# Substitutions in a minibinder for an archaeal DUF1922 protein

The target is a DUF1922 domain-containing protein from Archaea. Its binding site combines a largely nonpolar helical surface, bordered by charged side chains, with strands and loops that offer hydrogen bonds.

Target sequence: MEANWMLLICKCGHSFGARQGARVSCSRCGESDKISTKAVFSDSAQLAQAVATANLPAEIRSEVESKMKRESQRREATRERAGINTIHRILRDSTDAQGILTLSRLRDNLAAEGIAEPTAEQVVGSAEEEGVVHRSGQEQWRWLA

The binder has 84 residues and meets this site mainly through two helices.

Starting sequence: NHELTRGMTRRERIRFVRRLLRKIIENIKITFRDNLRIIRDLFEEYREGGEGSLEETIETAIEVLETFFYIVRLIFEIVREMLN

Structure prediction before any mutation:
């Protein structure tokens, strides 16, 4: 059974985290009776973010939250770009010394990297559309300069 | 110039930031203690025969600490911007 992570708030105004089912007392005032659940998370990182921001001075809370959102978006974009760079490497590795790319080599190299999508057909189609390669034969392409 | 200090003299900005820093440091201290309690409870659960492995428990503790210090860094970046 998956355990939940709780953001709790004491009547004194302090917020803190706990696992579901733990005995709790406010870490600021010590009370146990006036604690309510503010949020529940399945992921400890989400709780840690919530705890770190919950008691922030109001003057900076929204700006901290905005910076966290922008960083998360930046990391997502970086991960996507790294995937694109991996595909470009595989494309070059599938090209011989004379600049010839075959569909079978591309398909094999994508499979060796565990990549089911994009397919070899999609990869070469995108490269052709971008003007990076042109078809030079049946299931063969050549790099353009 | 940061939104919260717009229109202030340099002396006024420094005074505002000093007061804000007192609040921030108190928040950081309490939040760190809260995170240590969470980590303690994680290891207590593992020791009492919880379903997670030791490695998973350690990785979760690391994630909690990394998240905390990441937020602390963001807070001080904002403070630095207020002084510019």
């Amino acid at each position: 059974m998956e355990a939940n992570w709780m953001l709790l708030i004491c009547k004194c105004g302090h917020s803190f985290g706990a696992r579901q089912g733990a005995r709790v007392s406010c870490s600021r005032c010590g009370e146990s009776d006036k604690i309510s659940t503010k949020a529940v998370f399945s992921d400890s990182a989400q709780l840690a973010q919530a705890v770190a921001t919950a008691n922030l001075p109001a003057e900076i809370r929204s700006e901290v939250e905005s910076k966290m959102k922008r960083e998360s978006q930046r990391r997502e974009a970086t991960r996507e770009r790294a995937g694109i760079n991996t595909i470009h490497r595989i494309l070059r590795d599938s090209t011989d010394a004379q600049g010839i790319l075959t569909l079978s080599r591309l398909r094999d190299n994508l499979a060796a990297e565990g990549i089911a999508e994009p397919t070899a057909e999609q990869v070469v189609g995108s490269a052709e559309e971008e003007g990076v390669v042109h078809r030079s034969g049946q299931e063969q392409w050549r790099w353009l300069a | 110039n940061h939104e919260l200090t717009r229109g202030m003299t340099r002396r006024e900005r420094i005074r505002f930031v000093r007061r804000l820093l007192r609040k921030i440091i108190e928040n950081i201290k309490i939040t760190f203690r809260d995170n240590l309690r969470i980590i303690r409870d994680l290891f207590e659960e593992y020791r009492e025969g919880g379903e997670g492995s030791l490695e998973e428990t350690i990785e979760t503790a690391i994630e909690v600490l990394e998240t905390f210090f990441y937020i602390v860094r963001l807070i001080f970046e904002i403070v630095r911007e207020m002084l510019n």

Every structure and outcome here is computed, and none comes from a binding experiment. Each variant makes one substitution in the incumbent, the best binder so far, and is compared with it.

## Tyrosine in place of Ile78

Q: Ile78, in the binder's second helix, rests against target Glu63, Val64 and Lys67. What does tyrosine do here?

A: It is predicted to diminish binding, so isoleucine stays. Tyr78 touches target Ile60 and Glu63 but leaves Val64 and Lys67, and binder His2 loses its hydrogen bond to target Glu63. The ring may be too bulky for this spot.

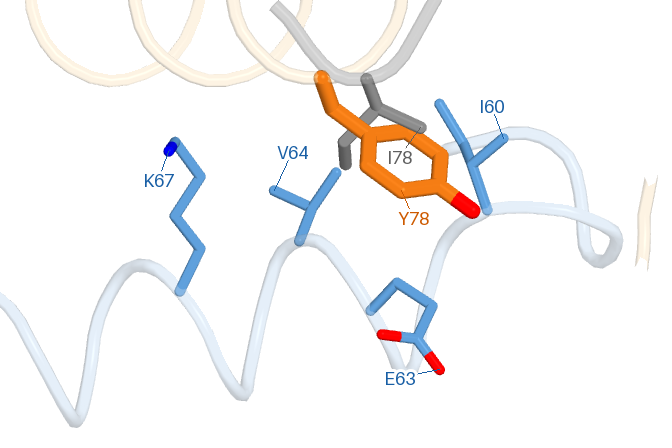
Tyrosine (orange) in place of Ile78 (gray), with target Ile60, Glu63, Val64 and Lys67 in blue. Here and below, any dashes link polar atoms that lie close in one sampled model; the description keeps to bonds found in a majority of the models.

## Threonine in place of Ile24

Q: Ile24, in the binder's first helix, contacts target Ile60. How does the smaller, more polar threonine fare?

A: It is predicted to be tolerated, and the incumbent stands. Thr24 only grazes target Pro57 and Ile60, but binder Leu20 now reaches Ile60, which may compensate.

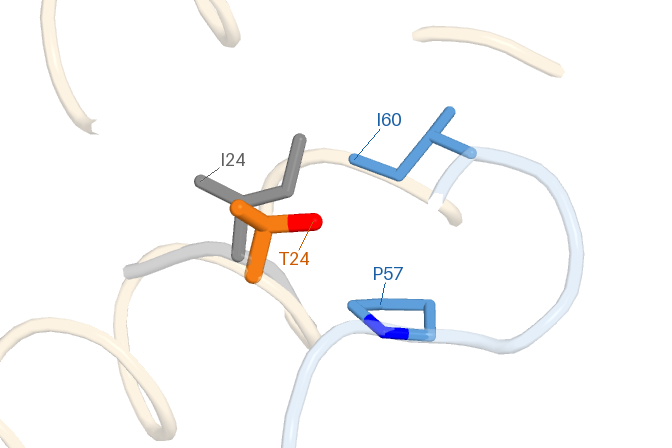
Threonine in place of Ile24, with target Pro57 and Ile60.

## Isoleucine in place of Thr60

Q: Binder Thr60, in the second helix, just brushes target Ser44. Does a nonpolar isoleucine change anything?

A: Computed binding stays about level, and threonine remains. The isoleucine makes only glancing contact with target Trp5 and Ser44, probably too little to matter.

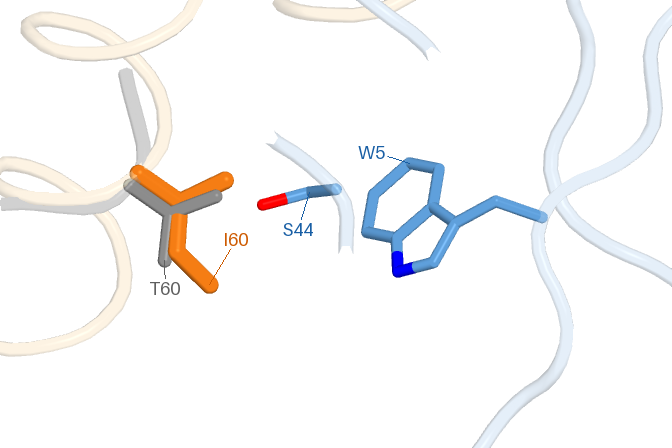
Isoleucine in place of Thr60, with target Trp5 and Ser44.

## Aspartate in place of Glu45

Q: Glu45, late in the binder's first helix, lies against target Arg19 and forms a salt bridge with it. What if it is shortened to aspartate?

A: The calculation has no clear preference, so glutamate stays. Asp45 keeps both the contact and the salt bridge, suggesting that the flexible arginine can meet either acid.

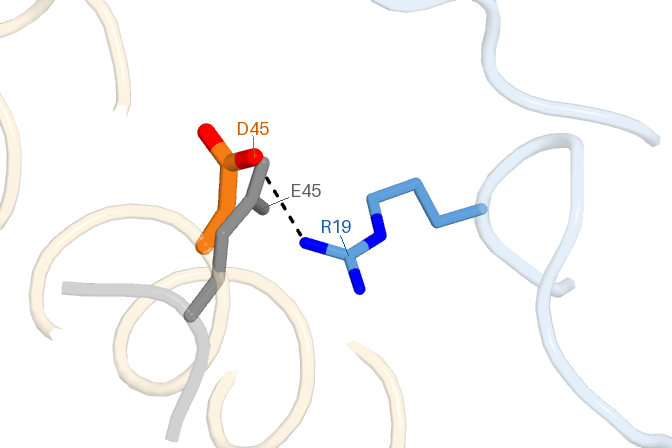
Aspartate in place of Glu45, with target Arg19.

## Arginine in place of Lys23

Q: Binder Lys23, in the first helix, touches target Pro57 and pairs with the charge of Glu59. How does arginine compare?

A: It is expected to make little difference and is not adopted. Arg23 reproduces both interactions, so either long, positive side chain appears to serve.

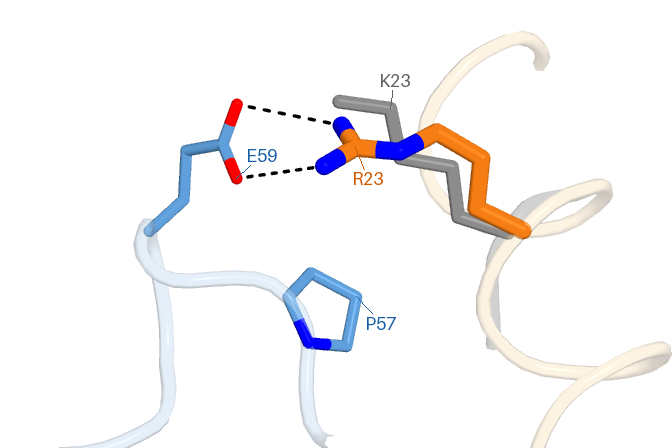
Arginine in place of Lys23, with target Pro57 and Glu59.

## Tyrosine in place of Leu20

Q: A turn earlier, binder Leu20 sits against target Pro57 and Glu59. What comes of a tyrosine?

A: Predicted binding is about the same, and leucine is retained. Tyr20 contacts target Pro57 and Ile60 and hydrogen bonds to Glu59. Losses elsewhere, including the contact between binder Leu74 and target Met68, may offset that bond.

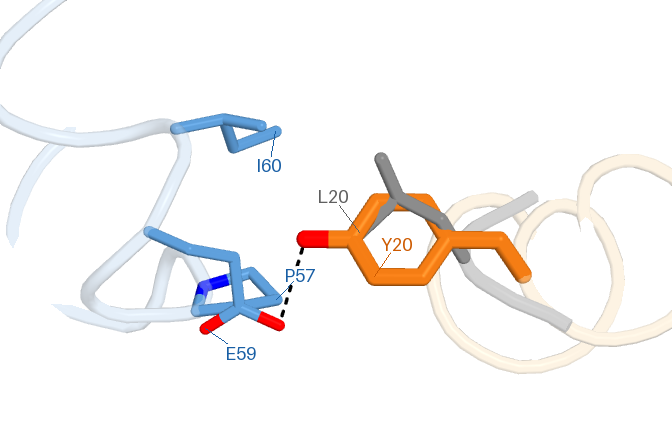
Tyrosine in place of Leu20, with target Pro57, Glu59 and Ile60.

## Tryptophan in place of Ile71

Q: Ile71, in the binder's second helix, meets target Ala52 and Met68. How does the much larger tryptophan do?

A: It is predicted to be tolerated, without displacing the incumbent. Trp71 keeps both partners, adds target Leu56 and hydrogen bonds to the Ala52 backbone. However, binder Ile78 loses target Val64 and Lys67, so the ring may trade one patch of packing for another.

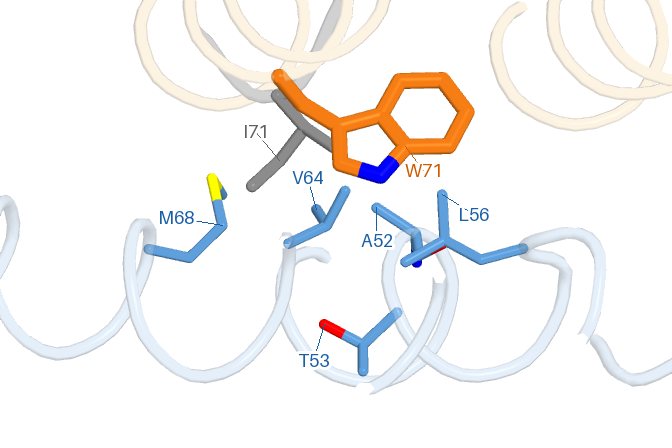
Tryptophan in place of Ile71, with target Ala52, Thr53, Leu56, Val64 and Met68.

## Glutamine in place of Ile30

Q: Midway along the first helix, binder Ile30 touches target His14 and Arg28. What is the effect of a polar glutamine?

A: Computed binding hardly moves, so isoleucine stays. Gln30 keeps target His14 and exchanges the Arg28 contact for a hydrogen bond to Ser27. Polar groups must shed water to form such bonds, which may cancel the gain.

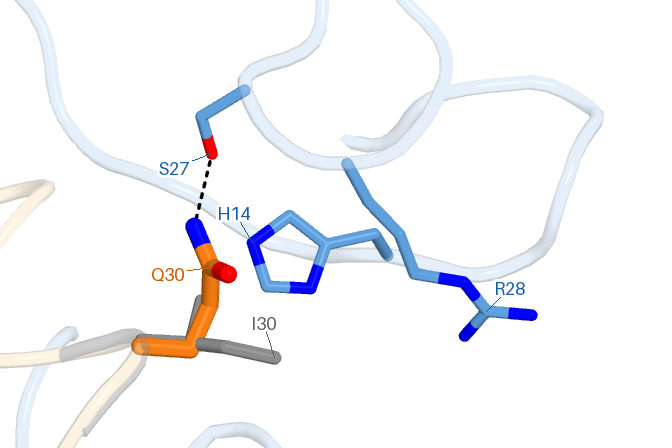
Glutamine in place of Ile30, with target His14, Ser27 and Arg28.

## Isoleucine in place of Val64

Q: Binder Val64, in the second helix, scarcely reaches target Ser44 and Ala48. Does isoleucine, one carbon larger, make a difference?

A: Computed binding goes up, and this variant becomes the incumbent. Ile64 still only skims target Ala48, while binder Leu42 gains contact with target Arg19. These contacts do not clearly explain the result, though extra nonpolar surface or isoleucine's greater preference for helices could contribute.

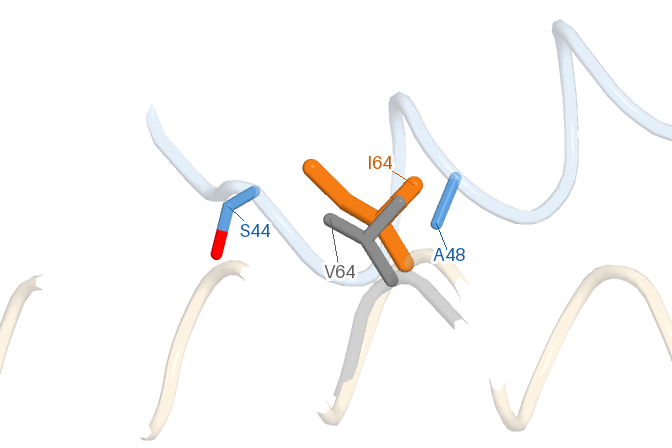
Isoleucine in place of Val64, with target Ser44 and Ala48.

## Proline in place of Arg37

Q: From the first helix, binder Arg37 hydrogen bonds to the backbone of target Ser25. What happens with proline?

A: The substitution is predicted to be damaging and is dropped. Pro37 has no consistent partner on the target, and nearby binder Asp34 loses contact with target Phe16. Proline cannot replace arginine's bond and, lacking a backbone amide hydrogen, probably disturbs the helix too.

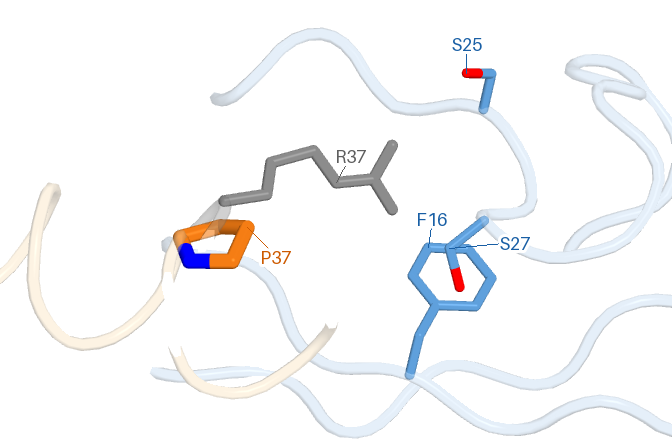
Proline in place of Arg37, with target Phe16, Ser25 and Ser27.

## Valine in place of Ile38

Q: In the incumbent's first helix, Ile38 lies against target Trp5 and Gly17. What if it is trimmed to valine?

A: The predicted effect is neutral, and isoleucine remains. Val38 holds target Gly17 but lets go of Trp5, suggesting that this particular contact contributes little.

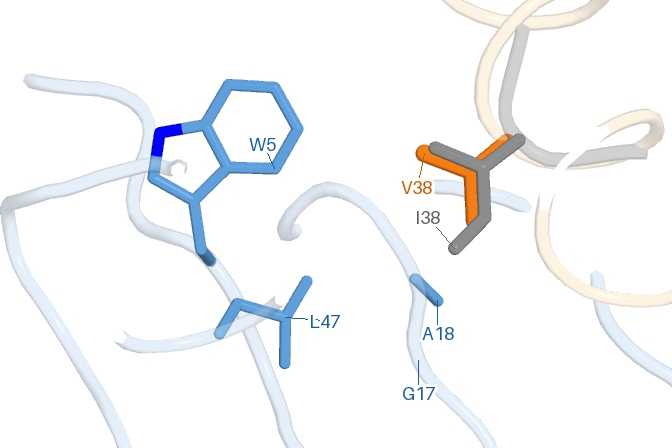
Valine in place of Ile38, with target Trp5, Gly17, Ala18 and Leu47.

## Arginine in place of Ile64

Q: Binder Ile64 makes only light contact with target Ala48. How does a long, charged arginine fare there?

A: It is expected to hurt, so Ile64 is kept. Arg64 presses against target Ala48 and hydrogen bonds to the side chain and backbone of Ser44. Meanwhile, binder Asp34 loses its bond to target His14, and binder Arg37 switches from the backbone of target Ser25 to that of Gly17. This rearrangement, or the cost of partly burying a charge, may outweigh the new bonds.

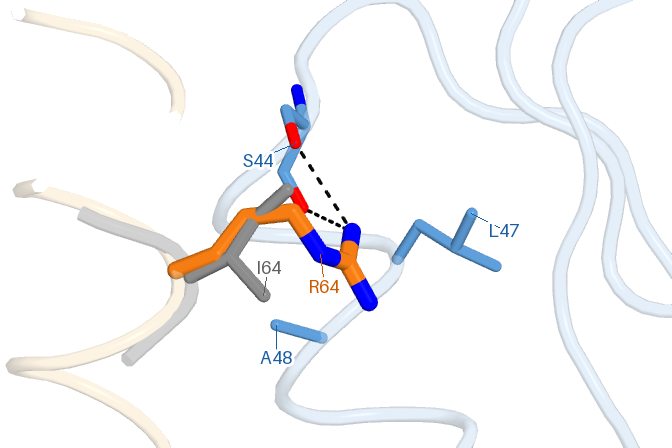
Arginine in place of Ile64, with target Ser44, Leu47 and Ala48.

## Isoleucine in place of Leu4

Q: Leu4, in the binder's opening loop, touches target Glu59. Does its isomer isoleucine behave differently?

A: Computed binding is essentially unchanged, and leucine stays. Ile4 shifts to target Ile60, while binder Phe16 picks up target Glu59. The loop may be flexible enough to suit either shape.

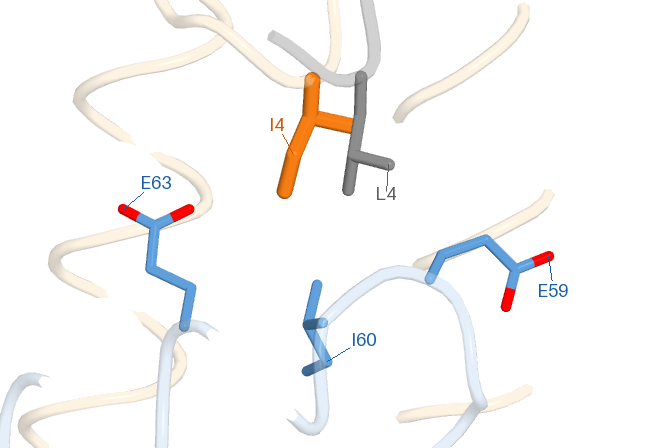
Isoleucine in place of Leu4, with target Glu59, Ile60 and Glu63.

## Tryptophan in place of Thr31

Q: Binder Thr31, in the first helix, contacts target Val51. What follows from putting tryptophan here?

A: It is predicted to be tolerated but is not carried forward. Trp31 settles against target Ala52. Binder Ile38 gains target Leu47 and Ala48, while other contacts, such as binder Leu42 with target Arg19, disappear. The changes seem to balance.

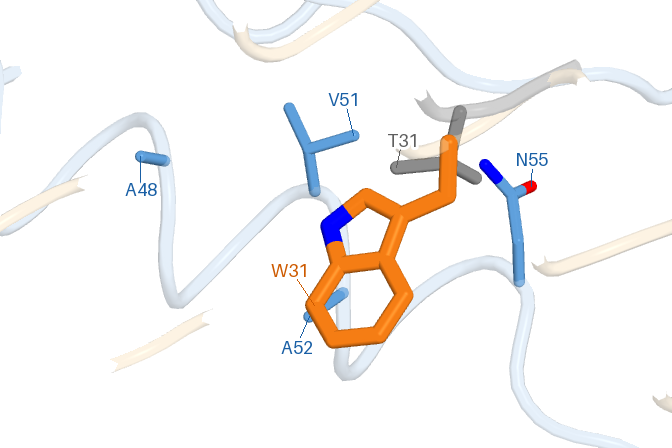
Tryptophan in place of Thr31, with target Ala48, Val51, Ala52 and Asn55.

## Phenylalanine in place of Leu42

Q: Leu42, in the binder's first helix, rests on target Trp5 and Arg19. How does an aromatic phenylalanine compare?

A: The calculation rates them about equally, leaving leucine in place. Phe42 has the same partners, so its ring apparently adds little to the nonpolar cover leucine provides.

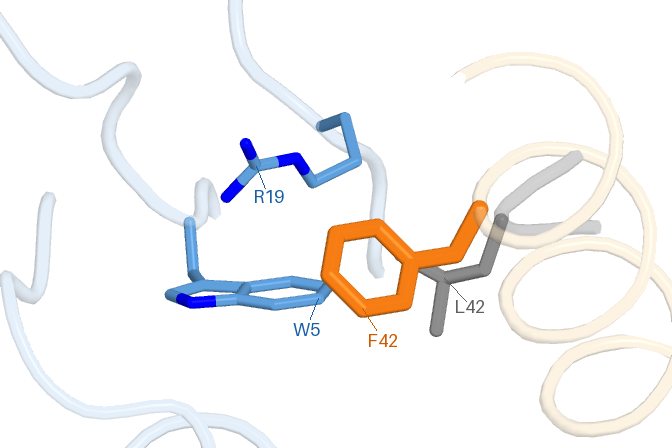
Phenylalanine in place of Leu42, with target Trp5 and Arg19.

## Phenylalanine in place of Tyr70

Q: Binder Tyr70, in the second helix, lies against target Glu71. What happens when phenylalanine removes its hydroxyl?

A: This is predicted to boost binding, and Phe70 joins Ile64 in the incumbent. The ring still contacts target Glu71. Elsewhere, binder Arg33 regains a hydrogen bond to the target Ser27 backbone, and packing along the first helix shows both gains and losses. The hydroxyl may have been costly to remove from water, but the local contacts offer no clear explanation.

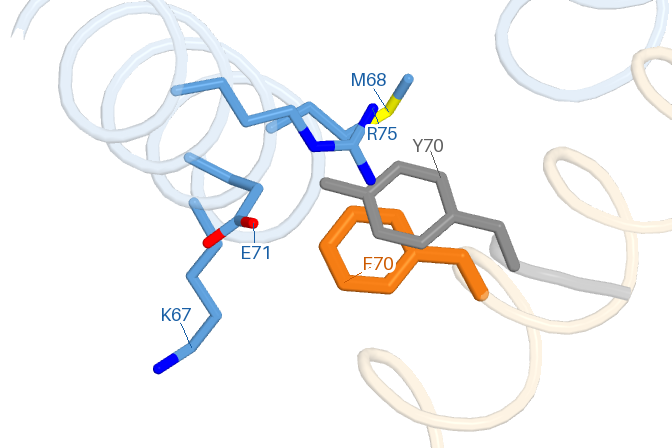
Phenylalanine in place of Tyr70, with target Lys67, Met68, Glu71 and Arg75.

## Tyrosine in place of Ile30

Q: Binder Ile30 now has target His14 as its partner. What does a tyrosine ring do here?

A: Predicted binding holds steady, so isoleucine stays. Tyr30 spreads across target His14, Ser27 and Arg28, while binder Glu81 loses its salt bridge to target Lys67. With glutamine also tolerated, this position appears permissive.

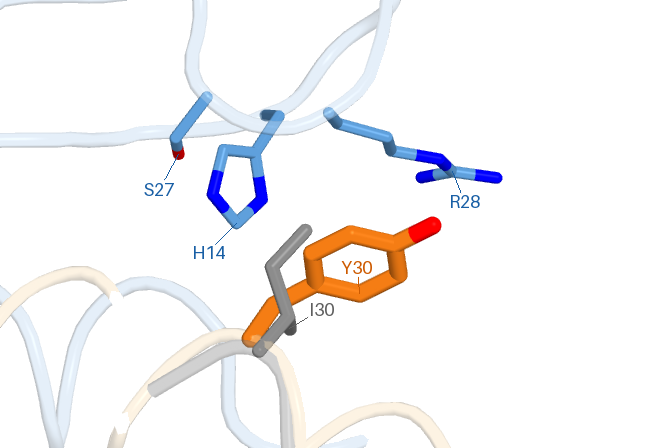
Tyrosine in place of Ile30, with target His14, Ser27 and Arg28.

## Serine in place of Ile75

Q: Ile75, in the binder's second helix, nestles against target Leu56 and Ile60. How does a small, polar serine fare?

A: It is predicted to be tolerated, and the incumbent stands. Ser75 only brushes target Leu56, Ile60 and Val64. New contacts elsewhere, including binder Phe70 with target Met68, may make up for the lost packing.

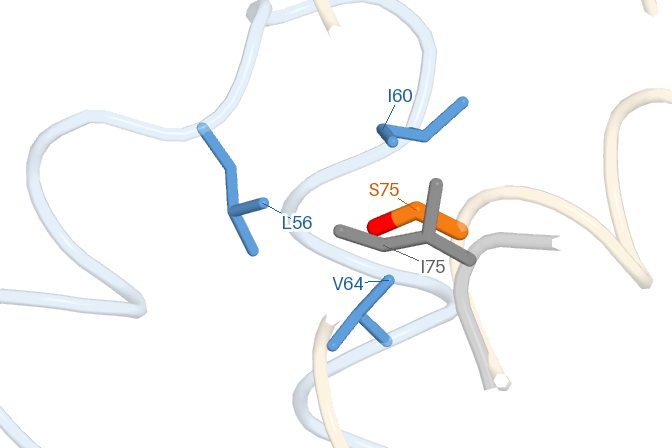
Serine in place of Ile75, with target Leu56, Ile60 and Val64.

## The final design

The best design carries isoleucine in place of Val64 and phenylalanine in place of Tyr70. The calculation favors it over the start by a large margin, and its interface is modelled with confidence.

Final sequence: NHELTRGMTRRERIRFVRRLLRKIIENIKITFRDNLRIIRDLFEEYREGGEGSLEETIETAIEILETFFFIVRLIFEIVREMLN

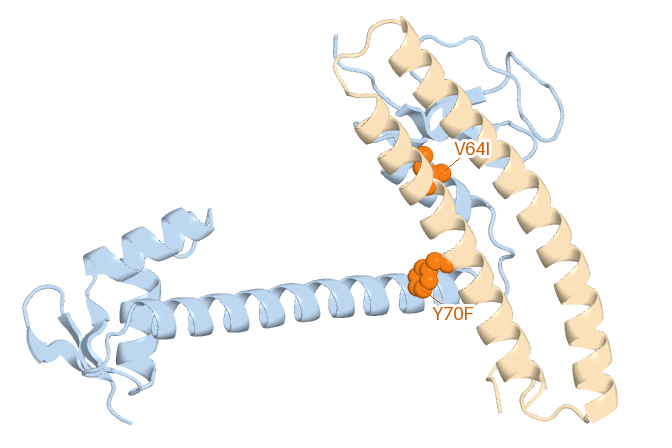
The final complex, with the target pale blue, the binder pale orange, and binder Ile64 and Phe70 as orange spheres.

## What this target wants from a binder

Against the target's helices, the predictions favor nonpolar side chains of suitable size on the binder's second helix. Isoleucine is preferred at position 64, which meets target Ala45 and Ala48 in the final model. Phenylalanine is preferred at 70, beside target Glu71, and isoleucine at 78, against target Glu63, Val64 and Lys67. Binder Ile71, Leu74 and Ile75 continue this surface, although 71 also accepts tryptophan and 75 accepts serine.

Against the strands and loops, the favored models use polar groups on the first helix. Binder Arg33 and Arg37 bond to the backbone of target Ser27 and Ser25, and binder Asp34 bonds to target His14 and Ser27. Of these binder positions, only 37 is probed directly, and only with proline. Complementary charges flank this network, with lysine or arginine at binder position 23 facing target Glu59, and an acid at binder position 45 or 48 facing target Arg19.

The predictions argue against tyrosine at binder position 78, proline at 37 and arginine at 64. Larger rings at 20, 30, 31, 42 and 71 bring no clear computed benefit, so a new contact or hydrogen bond is best judged alongside whatever it displaces.